The target was a HEPN domain-containing protein from Pedobacter, possibly a single domain of a longer chain. Its site was mostly helical, with hydrophobic F80, I119 and L120 among charged residues such as R83, K115, K122 and D126.

Target sequence: MQAHLNQALHNENFVAECCNNYPDNYFDWKVTATFYTALHLLRAFCEKREVDPGNTHYDIANSFDPRRCNNRPITQVPNFLWRSYSQIQKYSEQARYDVFLDHEVENEIQRENFKHCLILLKGLRDYFSQQGVPCVSEDAA

The starting design was a 65-residue minibinder that faced this site mainly with its second and third helices.

Starting sequence: QIELTAEQAIDILYQNFTDEEIEFVKDHFLDPERNKGYTAEENLRDFIRFISYAGGPYIEAYLAQ

In silico complex, binder last:
Amino acid sequence: MQAHLNQALHNENFVAECCNNYPDNYFDWKVTATFYTALHLLRAFCEKREVDPGNTHYDIANSFDPRRCNNRPITQVPNFLWRSYSQIQKYSEQARYDVFLDHEVENEIQRENFKHCLILLKGLRDYFSQQGVPCVSEDAA
Amino acid sequence: QIELTAEQAIDILYQNFTDEEIEFVKDHFLDPERNKGYTAEENLRDFIRFISYAGGPYIEAYLAQ
Repeated sequence: MQAHLNQALHNENFVAECCNNYPDNYFDWKVTATFYTALHLLRAFCEKREVDPGNTHYDIANSFDPRRCNNRPITQVPNFLWRSYSQIQKYSEQARYDVFLDHEVENEIQRENFKHCLILLKGLRDYFSQQGVPCVSEDAA
Repeated sequence: QIELTAEQAIDILYQNFTDEEIEFVKDHFLDPERNKGYTAEENLRDFIRFISYAGGPYIEAYLAQ
């Protein structure tokens, strides 16, 4: 559990530094790092629940997506959690697609996607925290 | 955890989130065209549940009104 929490914090710190130093750029990387924050929080949650969602994004979907697991997820979660996580994952996949749009248009799209990821992550983080999986700073002093 | 009514969740959303955030949350959870795999009841339940977590810092102040 702690290794995933440390990695989630590491990714959040990167996003914070990137926002601080590059407020109007690198939204594709910000989205990607935000997704991996959510991924590591979910994996920490799975470790706390003593379940193994497997090693791939496909395995995680098979473990939690109601349509793939026939409404029998590997552990009980509120439905909004999968709806939020899967949307963050979709935004991350979009950030990595090789779709040639106008660079200014692409930057606007990724900026909006990043803002959406942050609001969805807020709901996930609060839920996981209440379940005993907080995102804890390694450097908390 | 406090269970919110739909009206309370909507009020917390409109009072404490930016216009862009409000539009997105409504589209993601409540718009039937964006959410064809869910019933209107499921959408509303999931929206309320989402606000009870993401809107958590605002709930106490809202209920004290």

All structures and outcomes here were computed, and none was confirmed by experiment. Each variant mutated the incumbent, the best binder so far, and was compared with it.

The variant with Q to N at position 1 and Y to D at position 53 was a far weaker predicted binder. It could not be placed reliably on the target. Q1 had only grazed the site, whereas Y53 in helix 3 had rested against target F80, G123, D126, Y127 and Q130. Losing that ring and bringing a negative charge near D126 was the likelier cause.

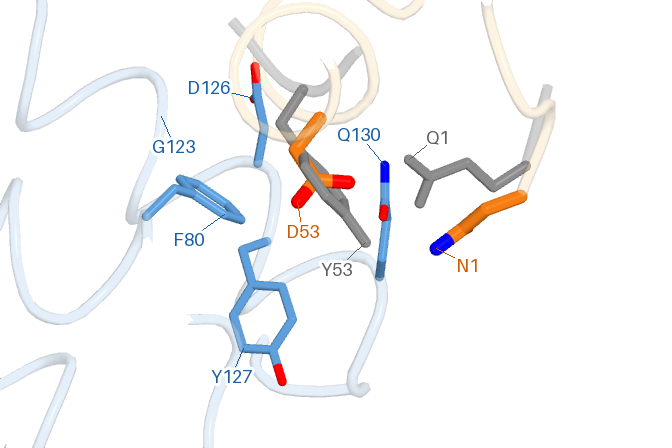
Y to D at position 53 and Q to N at position 1, with target F80, D126 and Y127; close-ups show old side chains gray, new ones orange and target residues blue. The close-ups each come from a single predicted structure, whose polar contacts are dashed; a bond that most other predictions lack is treated as absent in the text.

Carrying E to F at position 21, F to D at 29, G to W at 37 and R to T at 45, the binder was expected to attach much less firmly. No dependable complex emerged. Only F29, in helix 2, had made substantial contact, against target F80 and R83, and aspartate would poorly replace that hydrophobic surface.

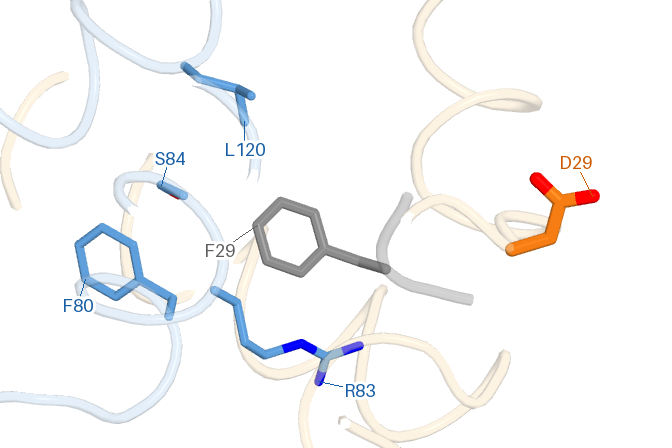
F to D at position 29, overlaid on the earlier pose, with target F80, R83 and L120.

Under H to F at position 28 and N to D at 35, predicted affinity rose. F28 in helix 2 kept a backbone hydrogen bond with target R83 and contact with Q87, and now also lay against R83 and L120. Loop residue 35 lost its hydrogen bond to R83. Added nonpolar contact plausibly drove the gain, though neither mutation was tested alone. This variant became the incumbent.

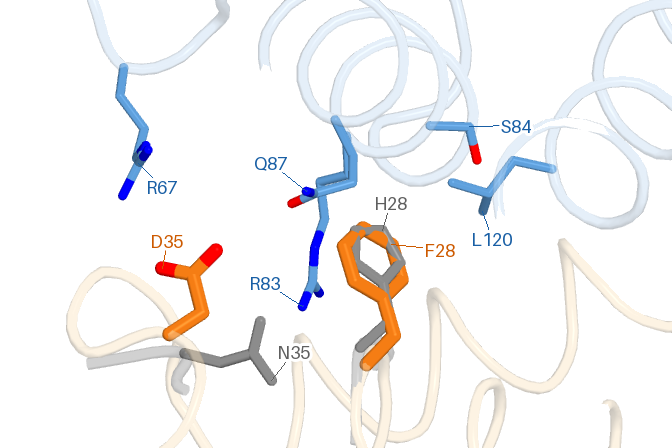
H to F at position 28 and N to D at 35, with target R67, R83, Q87 and L120.

On the prediction, F to W at position 24 and F to L at 29 would make binding far weaker. The binder's placement became uncertain. F24 had nestled against target H116, I119 and L120, and F29 against F80. Both replacements were hydrophobic, suggesting that shape mattered along helix 2.

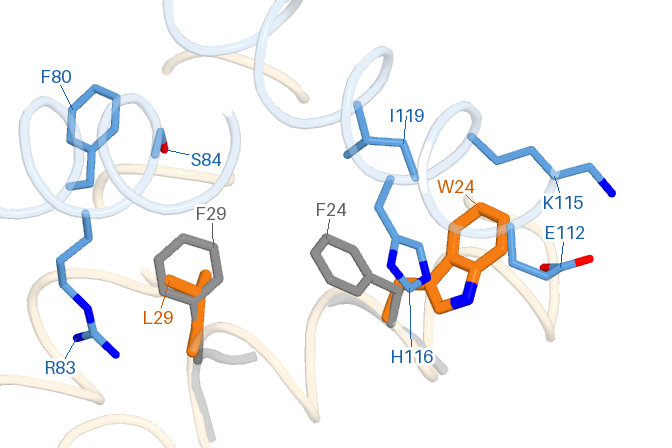
F to W at position 24 and F to L at 29, with target F80, H116 and I119.

S to I at position 52 and A to Q at 54 left the design a much weaker predicted binder. There was no trustworthy pose to inspect. In helix 3, S52 had brushed target D126 and A54 had sat against K122, where glutamine may have been too bulky.

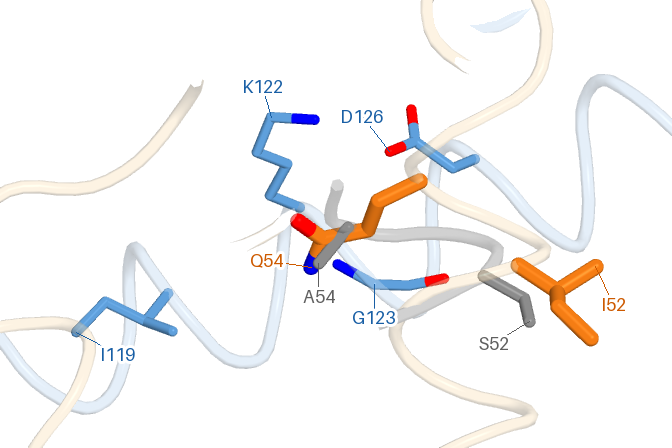
A to Q at position 54 and S to I at 52, with target K122 and D126.

The variant with E to D at position 21, F to Y at 29, R to K at 49 and F to W at 50 was a weaker modelled binder. Position 21 lost its salt bridge to target K122, W50 missed L120, and binder D46 lost its hydrogen bond to target N79. K49 preserved the contacts with target P78 and F80. A new hydrogen bond from Y29 to target S84 apparently could not compensate.

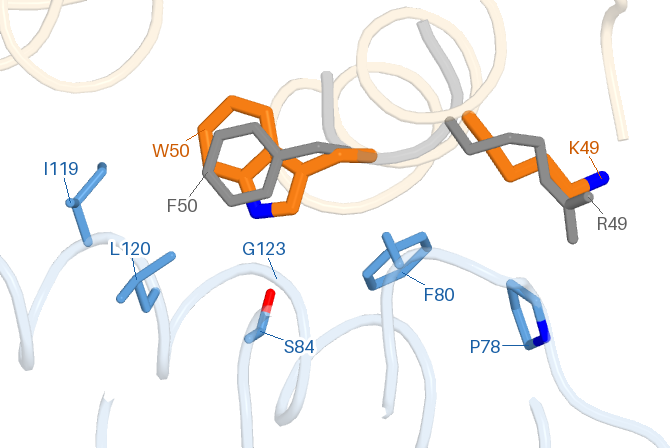
F to W at position 50 and R to K at 49, with target P78, F80, I119 and L120.

Carrying F to L at position 17, E to K at 21, D to N at 35 and G to Y at 37, the binder was predicted to hold far less firmly. Its position was unresolved. Lysine at 21 would face its former partner, target K122, with like charge. The mutations may also have disturbed two loop contacts, F17 against target I119 and the G37 backbone bond to target R67.

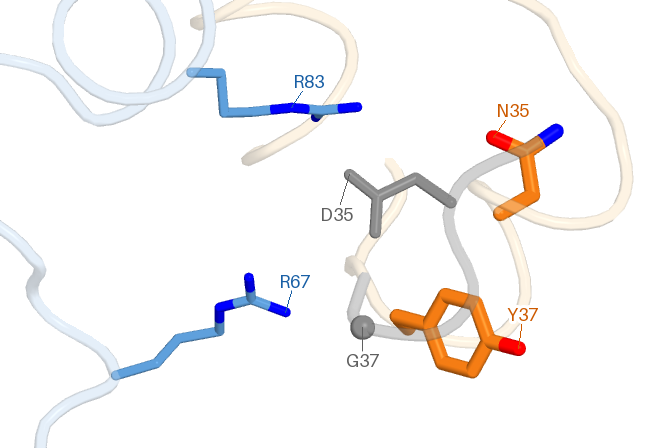
G to Y at position 37 and D to N at 35, overlaid on the earlier pose, with target R67 and R83.

Under L to E at position 44 and G to S at 56, computed affinity moved upward. Neither helix 3 position had made lasting contact, but S56 now hydrogen-bonded to target D126, while binder F29 reached target L120. A small hydroxyl donor suits a carboxylate, although E44 could have helped indirectly. Both mutations were carried forward.

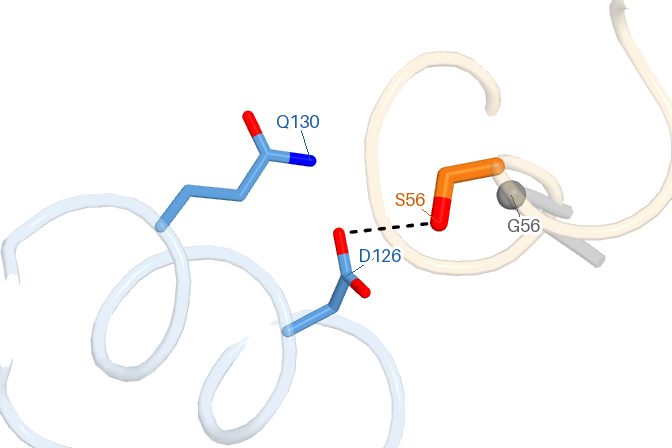
G to S at position 56, with target D126 and Q130.

On the prediction, E to D at position 20 and V to I at 25 would make binding about the same. In helix 2, the shorter acid kept the salt bridge to target K115, and I25 met target I119 more fully without evident benefit. The incumbent stayed.

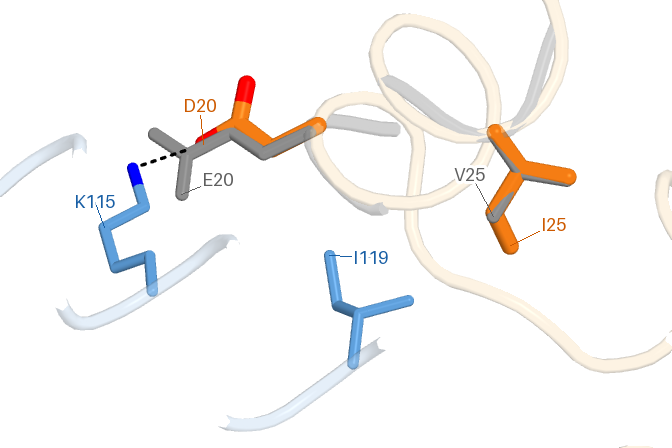
E to D at position 20 and V to I at 25, with target K115 and I119.

F to L at position 24 and F to D at 28 left the design a far weaker predicted binder. No credible arrangement was found. Both rings had covered target L120, so shrinking one and replacing the other with an acid probably undermined the hydrophobic center of the interface.

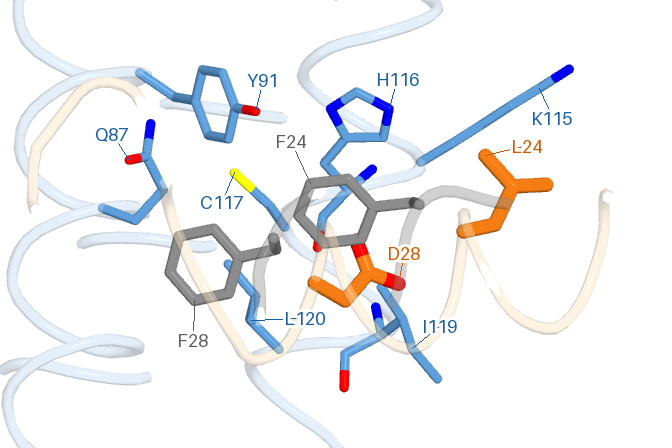
F to D at position 28 and F to L at 24, overlaid on the earlier pose, with target Q87, H116, I119 and L120.

The variant with V to I at position 25, F to W at 28, N to L at 43 and S to D at 52 was a much weaker predicted binder. Its pose was unreliable, and I25 had been tolerated before. Tryptophan might have crowded target R83 and Q87, leucine could not repeat N43's hydrogen bond to R83, and D52 might have repelled target D126.

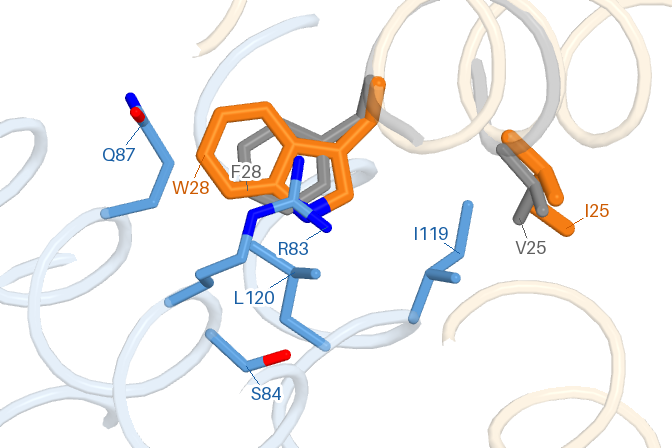
F to W at position 28 and V to I at 25, with target R83, Q87, I119 and L120.

Carrying D to H at position 46, F to L at 50, S to N at 52 and Y to K at 53, the binder was expected to attach far less firmly. It had no well-defined placement. The mutations removed D46, which had bonded to target N79 and R83, and two rings that had met target F80, likely stripping helix 3 of its main anchors.

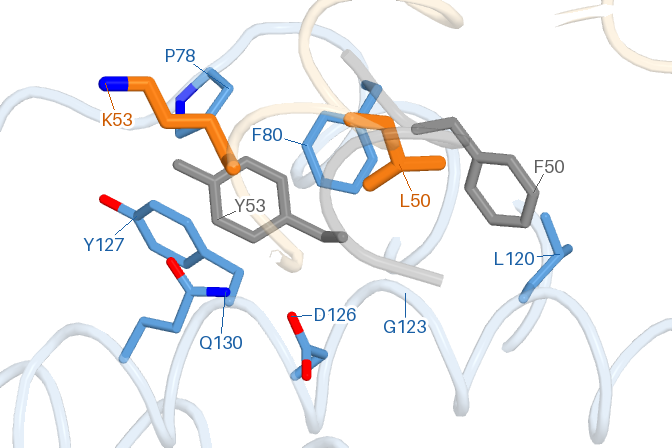
Y to K at position 53 and F to L at 50, overlaid on the earlier pose, with target F80, D126 and Y127.

Under F to Y at position 29 and Y to M at 53, predicted affinity fell sharply. M53 reached the same target residues as tyrosine had. Y29 gained hydrogen bonds to target S84 and the F80 backbone but lost L120, and binder F28 lost its backbone bond to target R83. These shifts did not fully explain so large a drop.

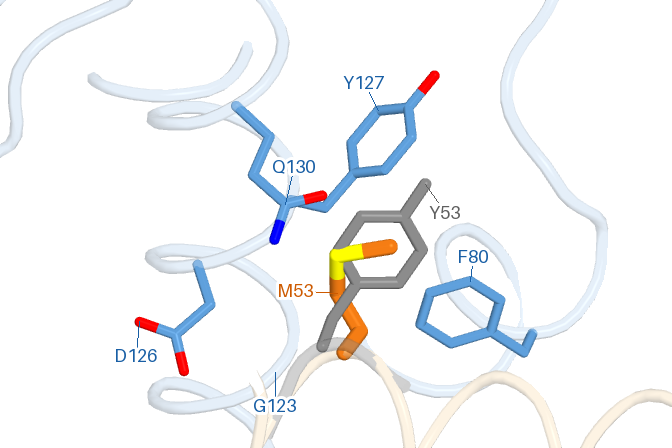
Y to M at position 53, with target F80, D126, Y127 and Q130.

On the prediction, F to Y at position 29, E to L at 42, N to L at 43 and S to P at 56 would make binding much weaker. The complex could not be modelled with confidence. L43 and P56 lacked the groups that had hydrogen-bonded to target R83 and D126, and proline could also have distorted helix 3.

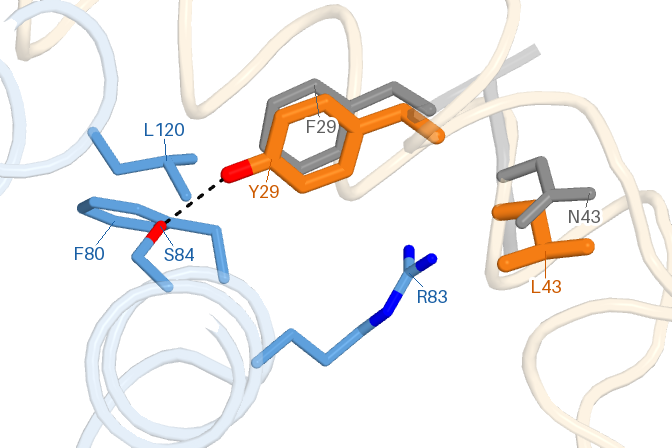
F to Y at position 29 and N to L at 43, with target F80, R83 and S84.

E to W at position 20 and Y to L at 53 left the design a far weaker modelled binder. W20 spread over target K115, H116 and I119 but gave up the salt bridge, and L53 missed target Q130. Binder F29 and F50 both lost target F80, and S56 lost its bond to target D126, suggesting an unsettled interface.

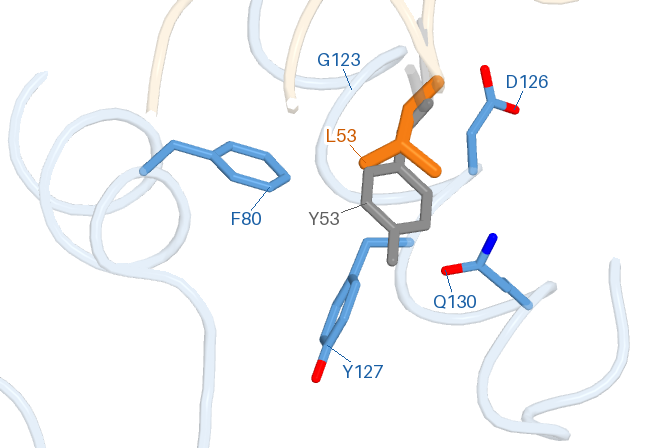
Y to L at position 53, with target F80, D126, Y127 and Q130.

The variant with Y to E at position 14, E to D at 20, S to I at 52 and Y to H at 53 was a stronger predicted binder. H53 kept a ring against target F80 and Y127 and added a hydrogen bond to D126, a plausible source of the gain. D20 still paired with target K115 despite nearby target E112, and E14 in helix 1 made no sustained contact. I52 only skimmed target D126, which pointed to Q54 as the earlier problem. All four mutations were kept.

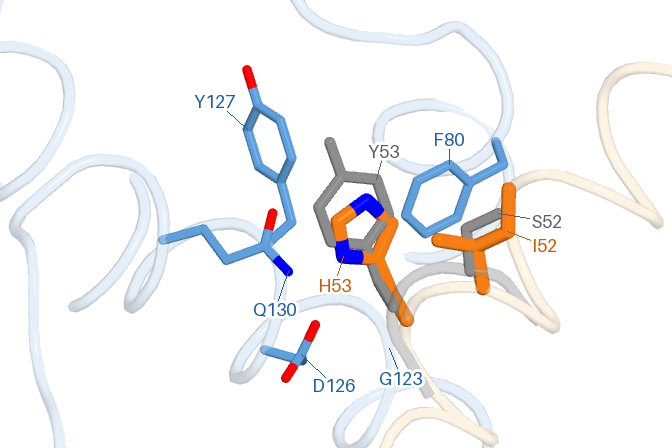
Y to H at position 53 and S to I at 52, with target F80, G123, D126 and Y127.

That variant was the best overall, with a confidently modelled interface and far stronger predicted binding than the start.

Final sequence: QIELTAEQAIDILEQNFTDDEIEFVKDFFLDPERDKGYTAEENERDFIRFIIHAGSPYIEAYLAQ

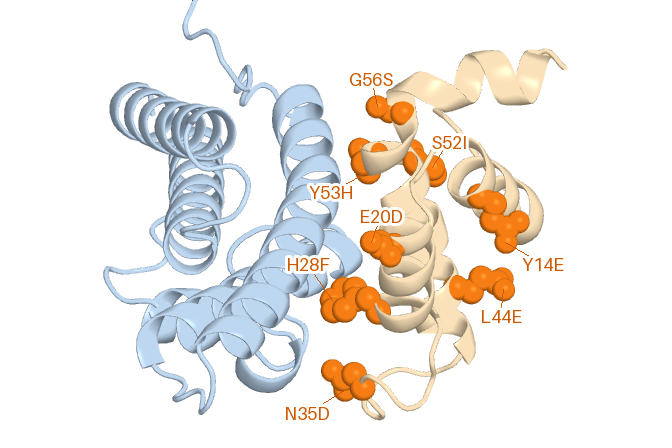
The final complex, with the target pale blue, the binder pale orange and side chains that differ from the start as orange spheres.

The predictions favored phenylalanines at binder positions 24, 28, 29 and 50, covering target F80, I119 and L120. Position 53 did best with a ring, particularly histidine, which joined S56 in hydrogen-bonding to target D126. Around this core, the favored design had an acid at 20 for target K115, D35 for target R67, N43 and D46 for target R83, and a small alanine at 54 against target K122. Because mutations came in groups, these preferences were inferences. The predictions argued against resizing the core phenylalanines or making them more polar, removing the ring at 53, placing acids beside target D126, and trading the surrounding polar bonds for hydrophobic bulk.